Designing a minibinder against a Flavobacteriaceae GNAT acetyltransferase

The target is an acetyltransferase of the GNAT family from Flavobacteriaceae. The site consists of its N-terminal strand and a neighbouring helix.

Target sequence: MYTVKEISSAEAQAVRHPVLREGKPLESAIFPDDDLKDTFHVGVIYKGKPVGTVTLIKKNNENFSAENQYQLRGMAVLQAQQKKGLGALMVKKAEALLLERGGAFIWLNAREVAVLFYEKMRYEIYGDSFVVPGIGLHYLMKKSL

Starting binder, 67 residues: MKFELYIFDKKTNELHYVILDSIEEVKKFLKEFLGKDIKVNEEYVKRYGLKFKYNGKYFIEIQPAKQ

The two are predicted to dock like this:
């Protein structure tokens, strides 16, 4: 049984490290905004351990005039648990929590390979693609709740 | 045929998710989780899915898994 819920920053970092920061210092999985008052993390718990994470940070993007904007970042699912729809469950839970908290707008920088996933979740590309050096092609995507 | 079982706990704001191998496994899981037998029609779930509230505490959804 998987449980989708709000998790701690430590639990989020524990999933981020092996998925997004493999082979790097543990500190590289800490985001500067992880412990800000309005930041929250959604995760998936399986057998008492975090196996998936996503982070929502209250942060304005200068391209948008919407109020109460949140950045979605740090989406990760442990390899053994991938391709089970857990990413979609976390995004839906994060959106529900955000609505409860008066949030109205989510934006994110998606790698090209993730664009279809977020489009299925009704996120829309905004503007042109851009390259992140050393990582690759990205798109700014947005959704009004 | 596999089935997806979603249990939203309104008090804790947690979503429980499990994939089960049959409707009989869904009934067994729900009995263990809720402490009560729940009538579930397999053909209805296959065609429409099933959503219901339980005891003012849970929202429960059963869907055929995509195969």
């Amino acid at each position: 049984m998987y449980t989708v819920k709000e998790i701690s920053s430590a639990e989020a970092q524990a999933v981020r490290h092996p998925v997004l920061r493999e082979g790097k210092p543990l500190e590289s999985a800490i985001f500067p905004d992880d412990d800000l008052k309005d930041t929250f993390h959604v995760g998936v718990i399986y057998k008492g351990k975090p196996v998936g994470t996503v982070t929502l940070i209250k942060k304005n993007n200068e391209n948008f005039s919407a109020e109460n904007q949140y950045q979605l970042r740090g989406m990760a699912v442990l390899q053994a648990q991938q391709k089970k729809g857990l990413g979609a469950l976390m995004v839906k839970k994060a959106e529900a929590l955000l609505l409860e908290r008066g949030g109205a707008f989510i934006w994110l920088n998606a790698r090209e390979v993730a664009v279809l996933f977020y489009e299925k979740m009704r996120y829309e590309i905004y503007g042109d693609s851009f390259v992140v050096p050393g990582i690759g092609l990205h798109y700014l995507m947005k959704k009004s709740l | 045929m596999k089935f997806e079982l979603y249990i939203f706990d309104k008090k804790t704001n947690e979503l429980h998710y499990v994939i089960l191998d049959s409707i009989e496994e869904v009934k067994k899981f729900l009995k263990e989780f809720l402490g009560k037998d729940i009538k579930v029609n397999e053909e209805y779930v296959k065609r429409y899915g099933l959503k219901f509230k339980y005891n003012g505490k849970y929202f429960i959804e059963i869907q055929p898994a995509k195969q």

Nothing here is measured experimentally; all structures and outcomes are computational predictions.

In the starting model, the binder's second strand pairs with the target strand through backbone hydrogen bonds, from L15 to target V4 and from Y17 to target Y2. Each design below modifies the parent sequence, meaning the best one so far. Residues belong to the binder unless marked as the target's.

1. V18N/L30I/K36E comes out behind in the prediction. V18, on the second strand, only grazes target M1, and asparagine does the same. Helix position 30 and loop position 36 make no lasting contact with the target before or after, so the contacts don't explain the loss.

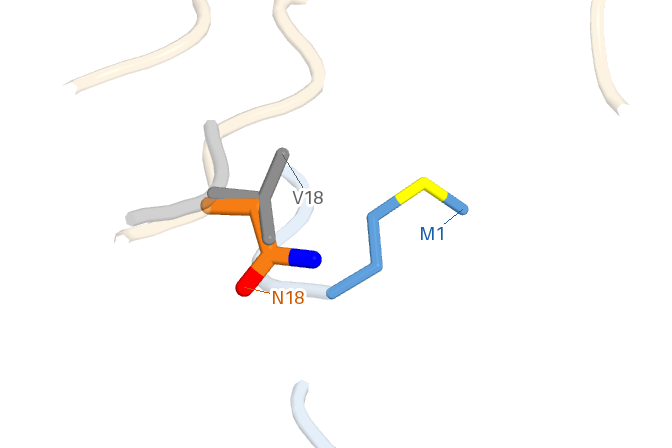
V18N beside target M1, with the old side chain in gray, the new one in orange and the target in blue. These views use one predicted model apiece and draw its polar contacts as dashes; the text counts only contacts that most of the models share.

2. I19Q/K39P/K57R is about level with the parent sequence by the score. The positions lie on the second strand, a loop and the fourth strand, respectively, and neither the old nor the new residues engage the target. The starting sequence stays as parent.

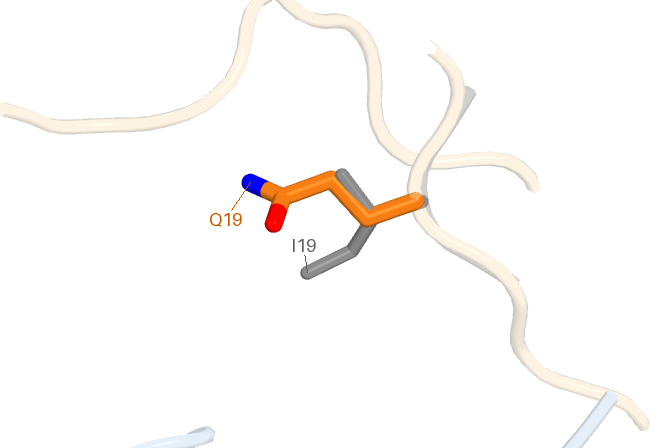
I19Q, with no target residue near enough to draw.

3. E14R/L15I/Y17I underperforms badly in silico, and the binder can no longer be placed reliably. In the parent, E14 forms a salt bridge with target K5, L15 rests against target V4, and Y17 nestles among target Y2, L86 and L89. Arginine would face a like charge, and isoleucine cannot fill the space of an aromatic ring. Both are plausible costs, but the three changes can't be separated.

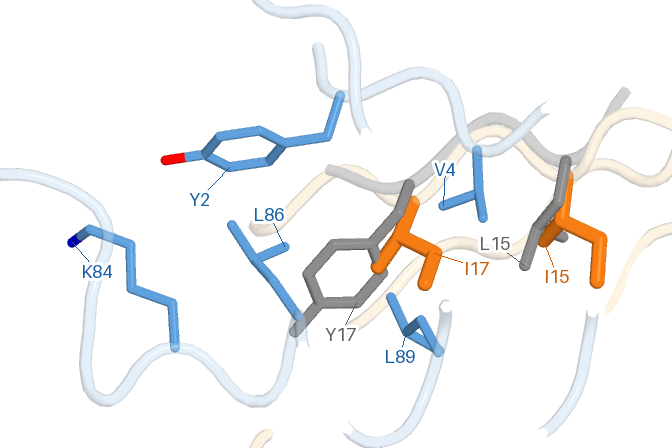
Y17I and L15I overlaid on the parent's pose, with target Y2, V4, K84, L86 and L89.

4. With Y6F/I60V/A65K, the design comes out ahead in the prediction. Y6, on the first strand, lies against target L89, while phenylalanine, lacking the hydroxyl, touches it more lightly here. A less polar ring may suit that leucine, but the gain could also come from fourth-strand position 60 or loop position 65, although neither holds a target contact. All three changes carry forward.

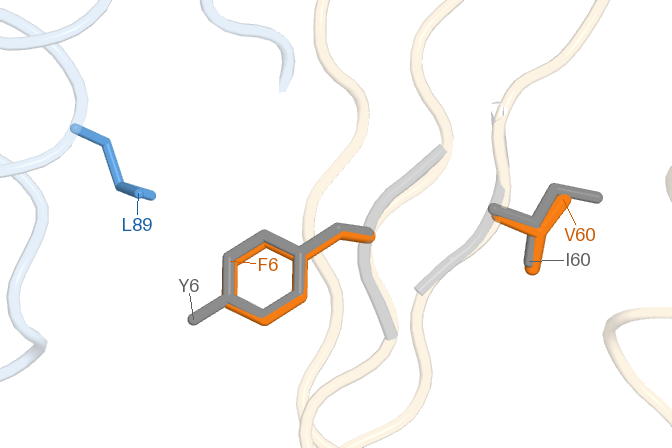
Y6F and I60V, shown with target L89.

5. N13H/L15Y is far inferior by the score, with no dependable binding mode. N13, on the second strand, hydrogen bonds to target K93 and E100 in the parent, and histidine may not reproduce that geometry. Tyrosine may also be too bulky where L15 meets target V4. Either change could be responsible.

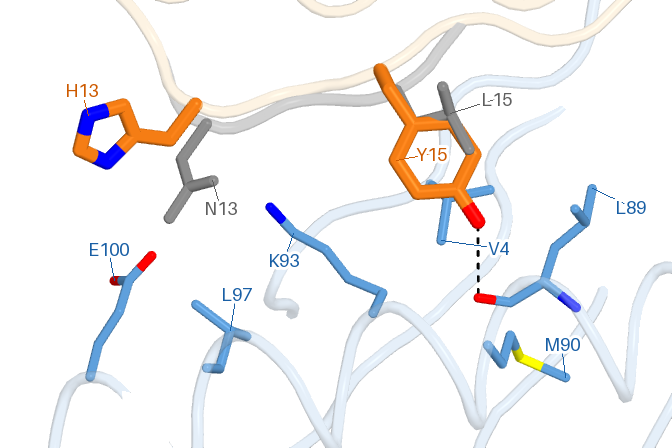
L15Y and N13H among target V4, L89, M90, K93, L97 and E100.

6. The prediction puts E14K/Y17V/F29W far behind and leaves its placement uncertain. Lysine reverses the charge facing target K5, and valine offers much less surface to target Y2, L86 and L89. Tryptophan enlarges helix residue F29, which leans on target M1. The overlap with design 3 casts suspicion on positions 14 and 17 without isolating either.

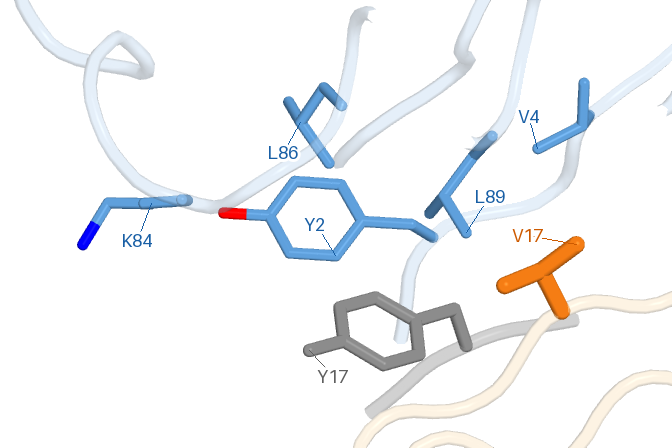
Y17V with target Y2, V4, K84, L86 and L89.

7. Y17L/F33L underperforms by a wide margin in silico, and no convincing complex emerges. F33, in the helix, only brushes target M1, so losing the ring at the well-packed position 17 is the likelier cause. E14 is intact this time, which suggests that its salt bridge cannot make up for the loss.

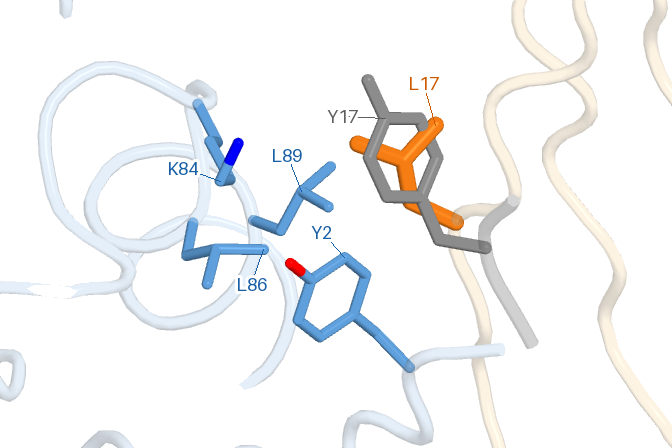
Y17L overlaid on the parent's pose, with target Y2, K84, L86 and L89.

8. E14L/L15I/H16F comes out far behind in the prediction, without a reliable pose. Leucine cannot form E14's salt bridge to target K5. Phenylalanine cannot replace the hydrogen bond to target T3 made by H16, which also sits against target M1. Isoleucine alters the shape presented to target V4. This stretch seems to need specific polar partners and fit more than added hydrophobicity.

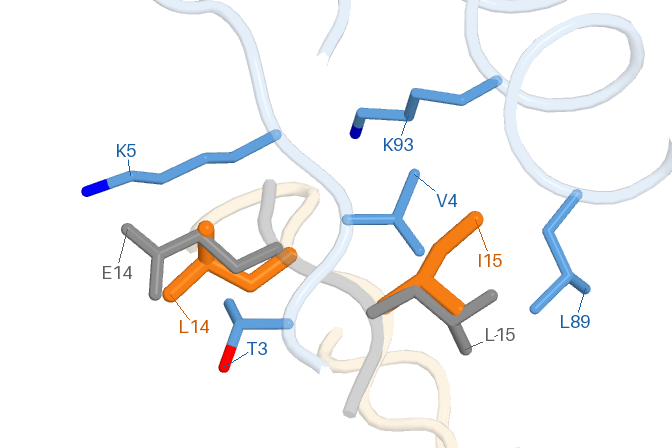
E14L and L15I with target T3, V4, K5, L89 and K93.

9. F8D/L50H outperforms the parent sequence in silico. First-strand position 8 makes only glancing contact with target K93, before and after. An acid near that lysine may be electrostatically favorable, although no salt bridge appears. Position 50, on the third strand, stays out of the interface but could contribute indirectly. Both changes are kept.

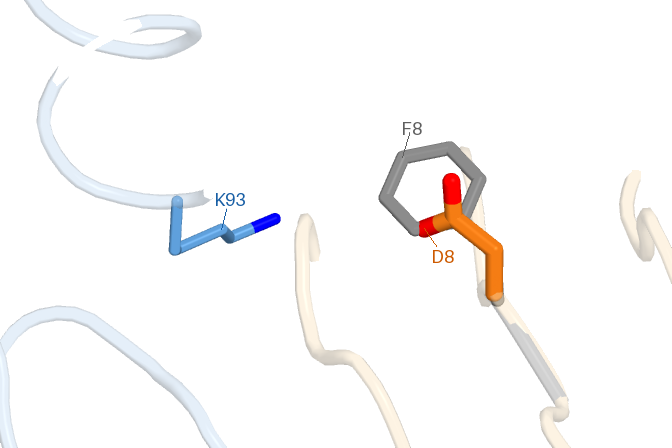
F8D beside target K93.

10. By the score, D8L/N13S/Y17L is greatly inferior, and its position on the target is unresolved. Leucine removes the acid near target K93, and serine may be too short to keep N13's hydrogen bonding to that lysine. Y17L again takes the ring away from target Y2, L86 and L89, echoing design 7.

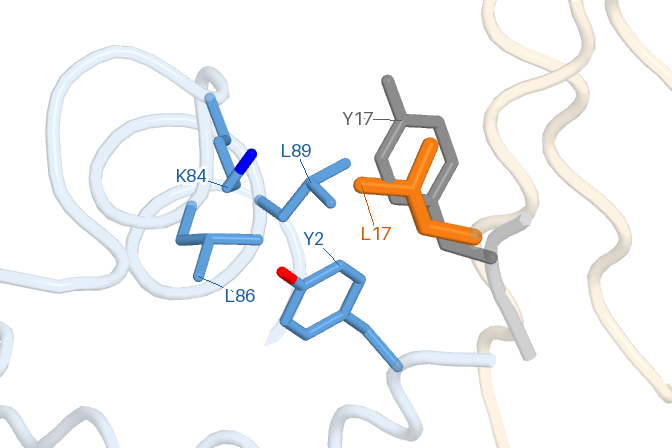
Y17L with target Y2, K84, L86 and L89.

11. T12K/I19Q/K57R is superior by the score and becomes the parent sequence. Q19 just reaches target K84, whereas I19 had no consistent partner. Loop position 12 and strand position 57 make no regular contact either way. I19Q and K57R were part of the neutral design 2, which hints at T12K. However, the parent has changed since and that design also carried K39P, so the credit is uncertain.

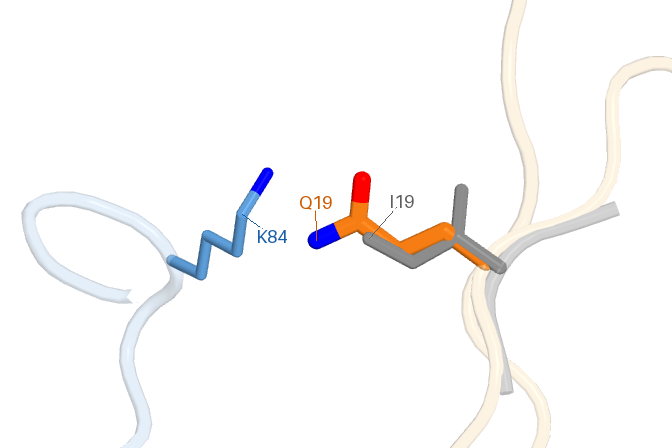
I19Q beside target K84.

12. L30I/D37S/K51R roughly ties with the parent in the prediction and is not kept. These helix, loop and third-strand positions have no persistent target contact in either version, which is consistent with their tolerating the changes.

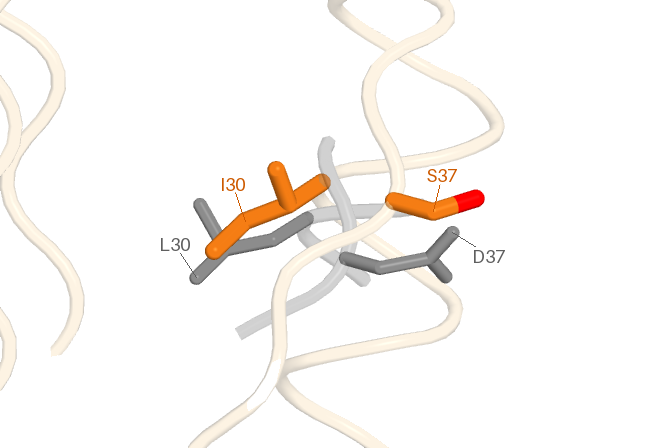
L30I and D37S, with no target residue close enough to show.

13. N13E/E14Y/L15Q underperforms severely in silico. The backbone hydrogen bonds to target K93 and V4 survive, but the side chains match less well. E13 loses asparagine's other hydrogen bonds and puts a negative charge near target E100. Y14 still lies against target T3 and K5 but has no salt bridge, and Q15 gives up leucine's packing with target V4. Backbone pairing alone appears insufficient.

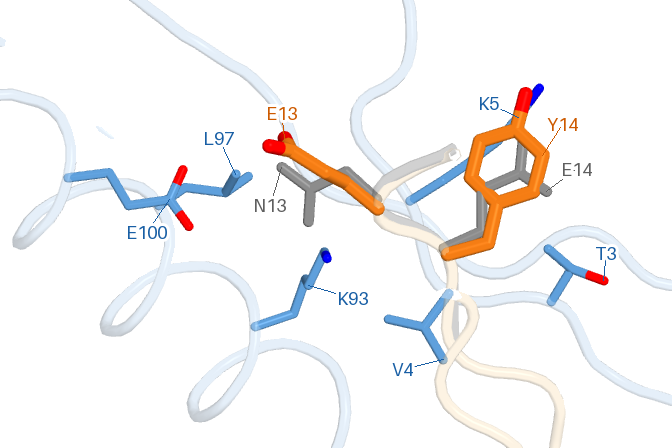
N13E and E14Y with target T3, V4, K5, K93, L97 and E100.

14. F29A/N41D/N55D leaves the prediction essentially unchanged. Alanine loses F29's contact with target M1, while the two loop positions remain outside the interface. That helix contact therefore looks dispensable, unless the new aspartates compensate for it. The parent stays.

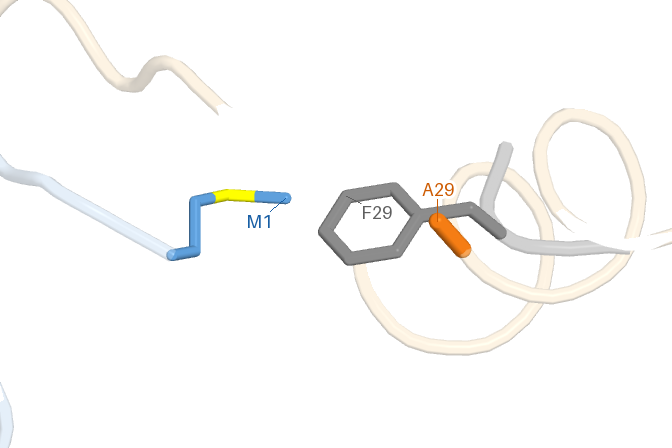
F29A beside target M1.

15. V18N/E24K performs on a par with the parent in silico and is not carried forward. V18 now sits snugly against target M1, and asparagine loosens that contact. Helix position 24 has no stable target partner with either charge. As in design 14, reduced packing around target M1 seems tolerable.

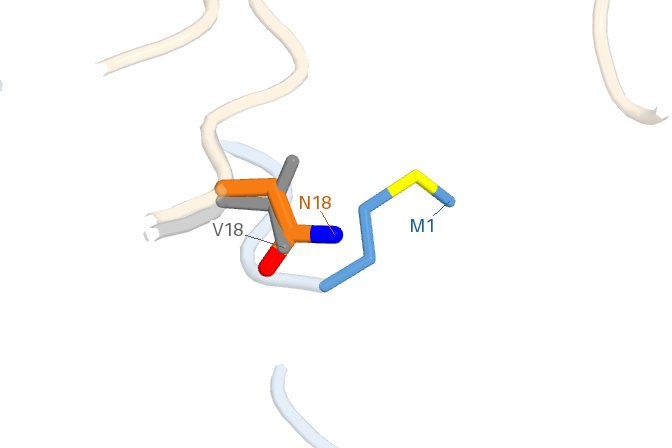
V18N beside target M1.

16. V18N/K36E is inferior by the score. Asparagine again lightens the contact with target M1, and position 36 still doesn't engage the target. This pair also appears in the losing design 1, whereas V18N with E24K is neutral. K36E is thus the likelier culprit, perhaps through overall charge, though E24K could have masked a cost of V18N.

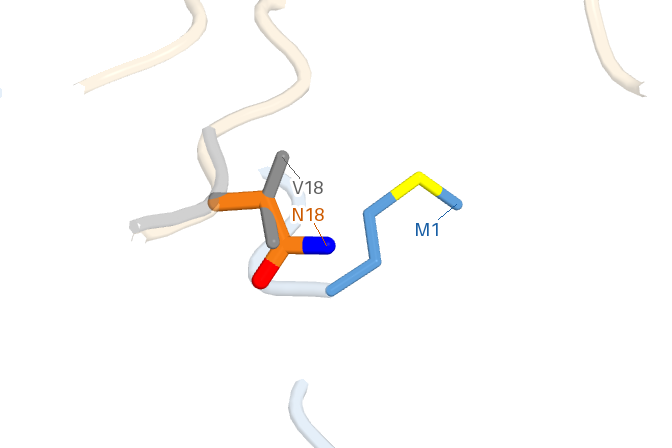
V18N, shown with target M1.

The best overall is design 11, which comes out far ahead of the start in the prediction and has a confidently modelled interface. It carries Y6F/F8D/T12K/I19Q/L50H/K57R/I60V/A65K.

Final sequence: MKFELFIDDKKKNELHYVQLDSIEEVKKFLKEFLGKDIKVNEEYVKRYGHKFKYNGRYFVEIQPKKQ

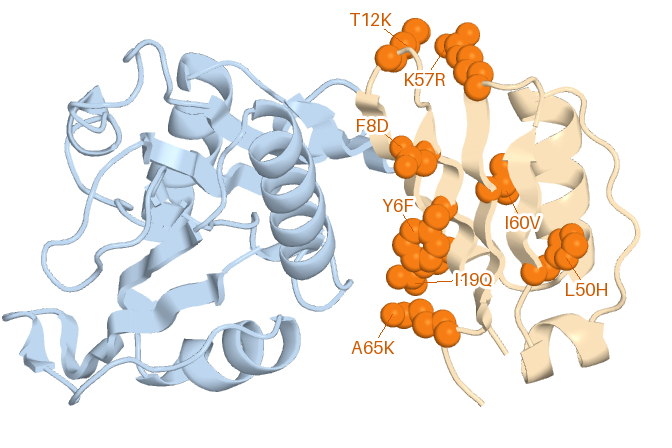
The final complex, with the target in pale blue, the binder in pale orange and side chains that differ from the start as orange spheres.

For this target, the predictions favor a binder strand that pairs with target Y2 and V4, with positions 13 to 17 carrying the interface. They favor a neutral amide at 13 for target K93 and E100, an acid at 14 for target K5, and leucine at 15 against target V4. At 16, a hydrogen-bonding histidine suits target T3, and at 17, tyrosine's ring suits target Y2, L86 and L89. These preferences are inferred from grouped changes, but every design that alters this stretch falls far behind.

The predicted gains come from outside that core, in sets that include phenylalanine at 6 by target L89, aspartate at 8 near target K93 and glutamine at 19 near target K84. Positions 18, 29 and 33 cover target M1, a contact that seems less critical. The predictions argue against an acid at 13, loss of the acid at 14, replacing leucine at 15, an aliphatic residue at 17 and, more tentatively, glutamate at 36.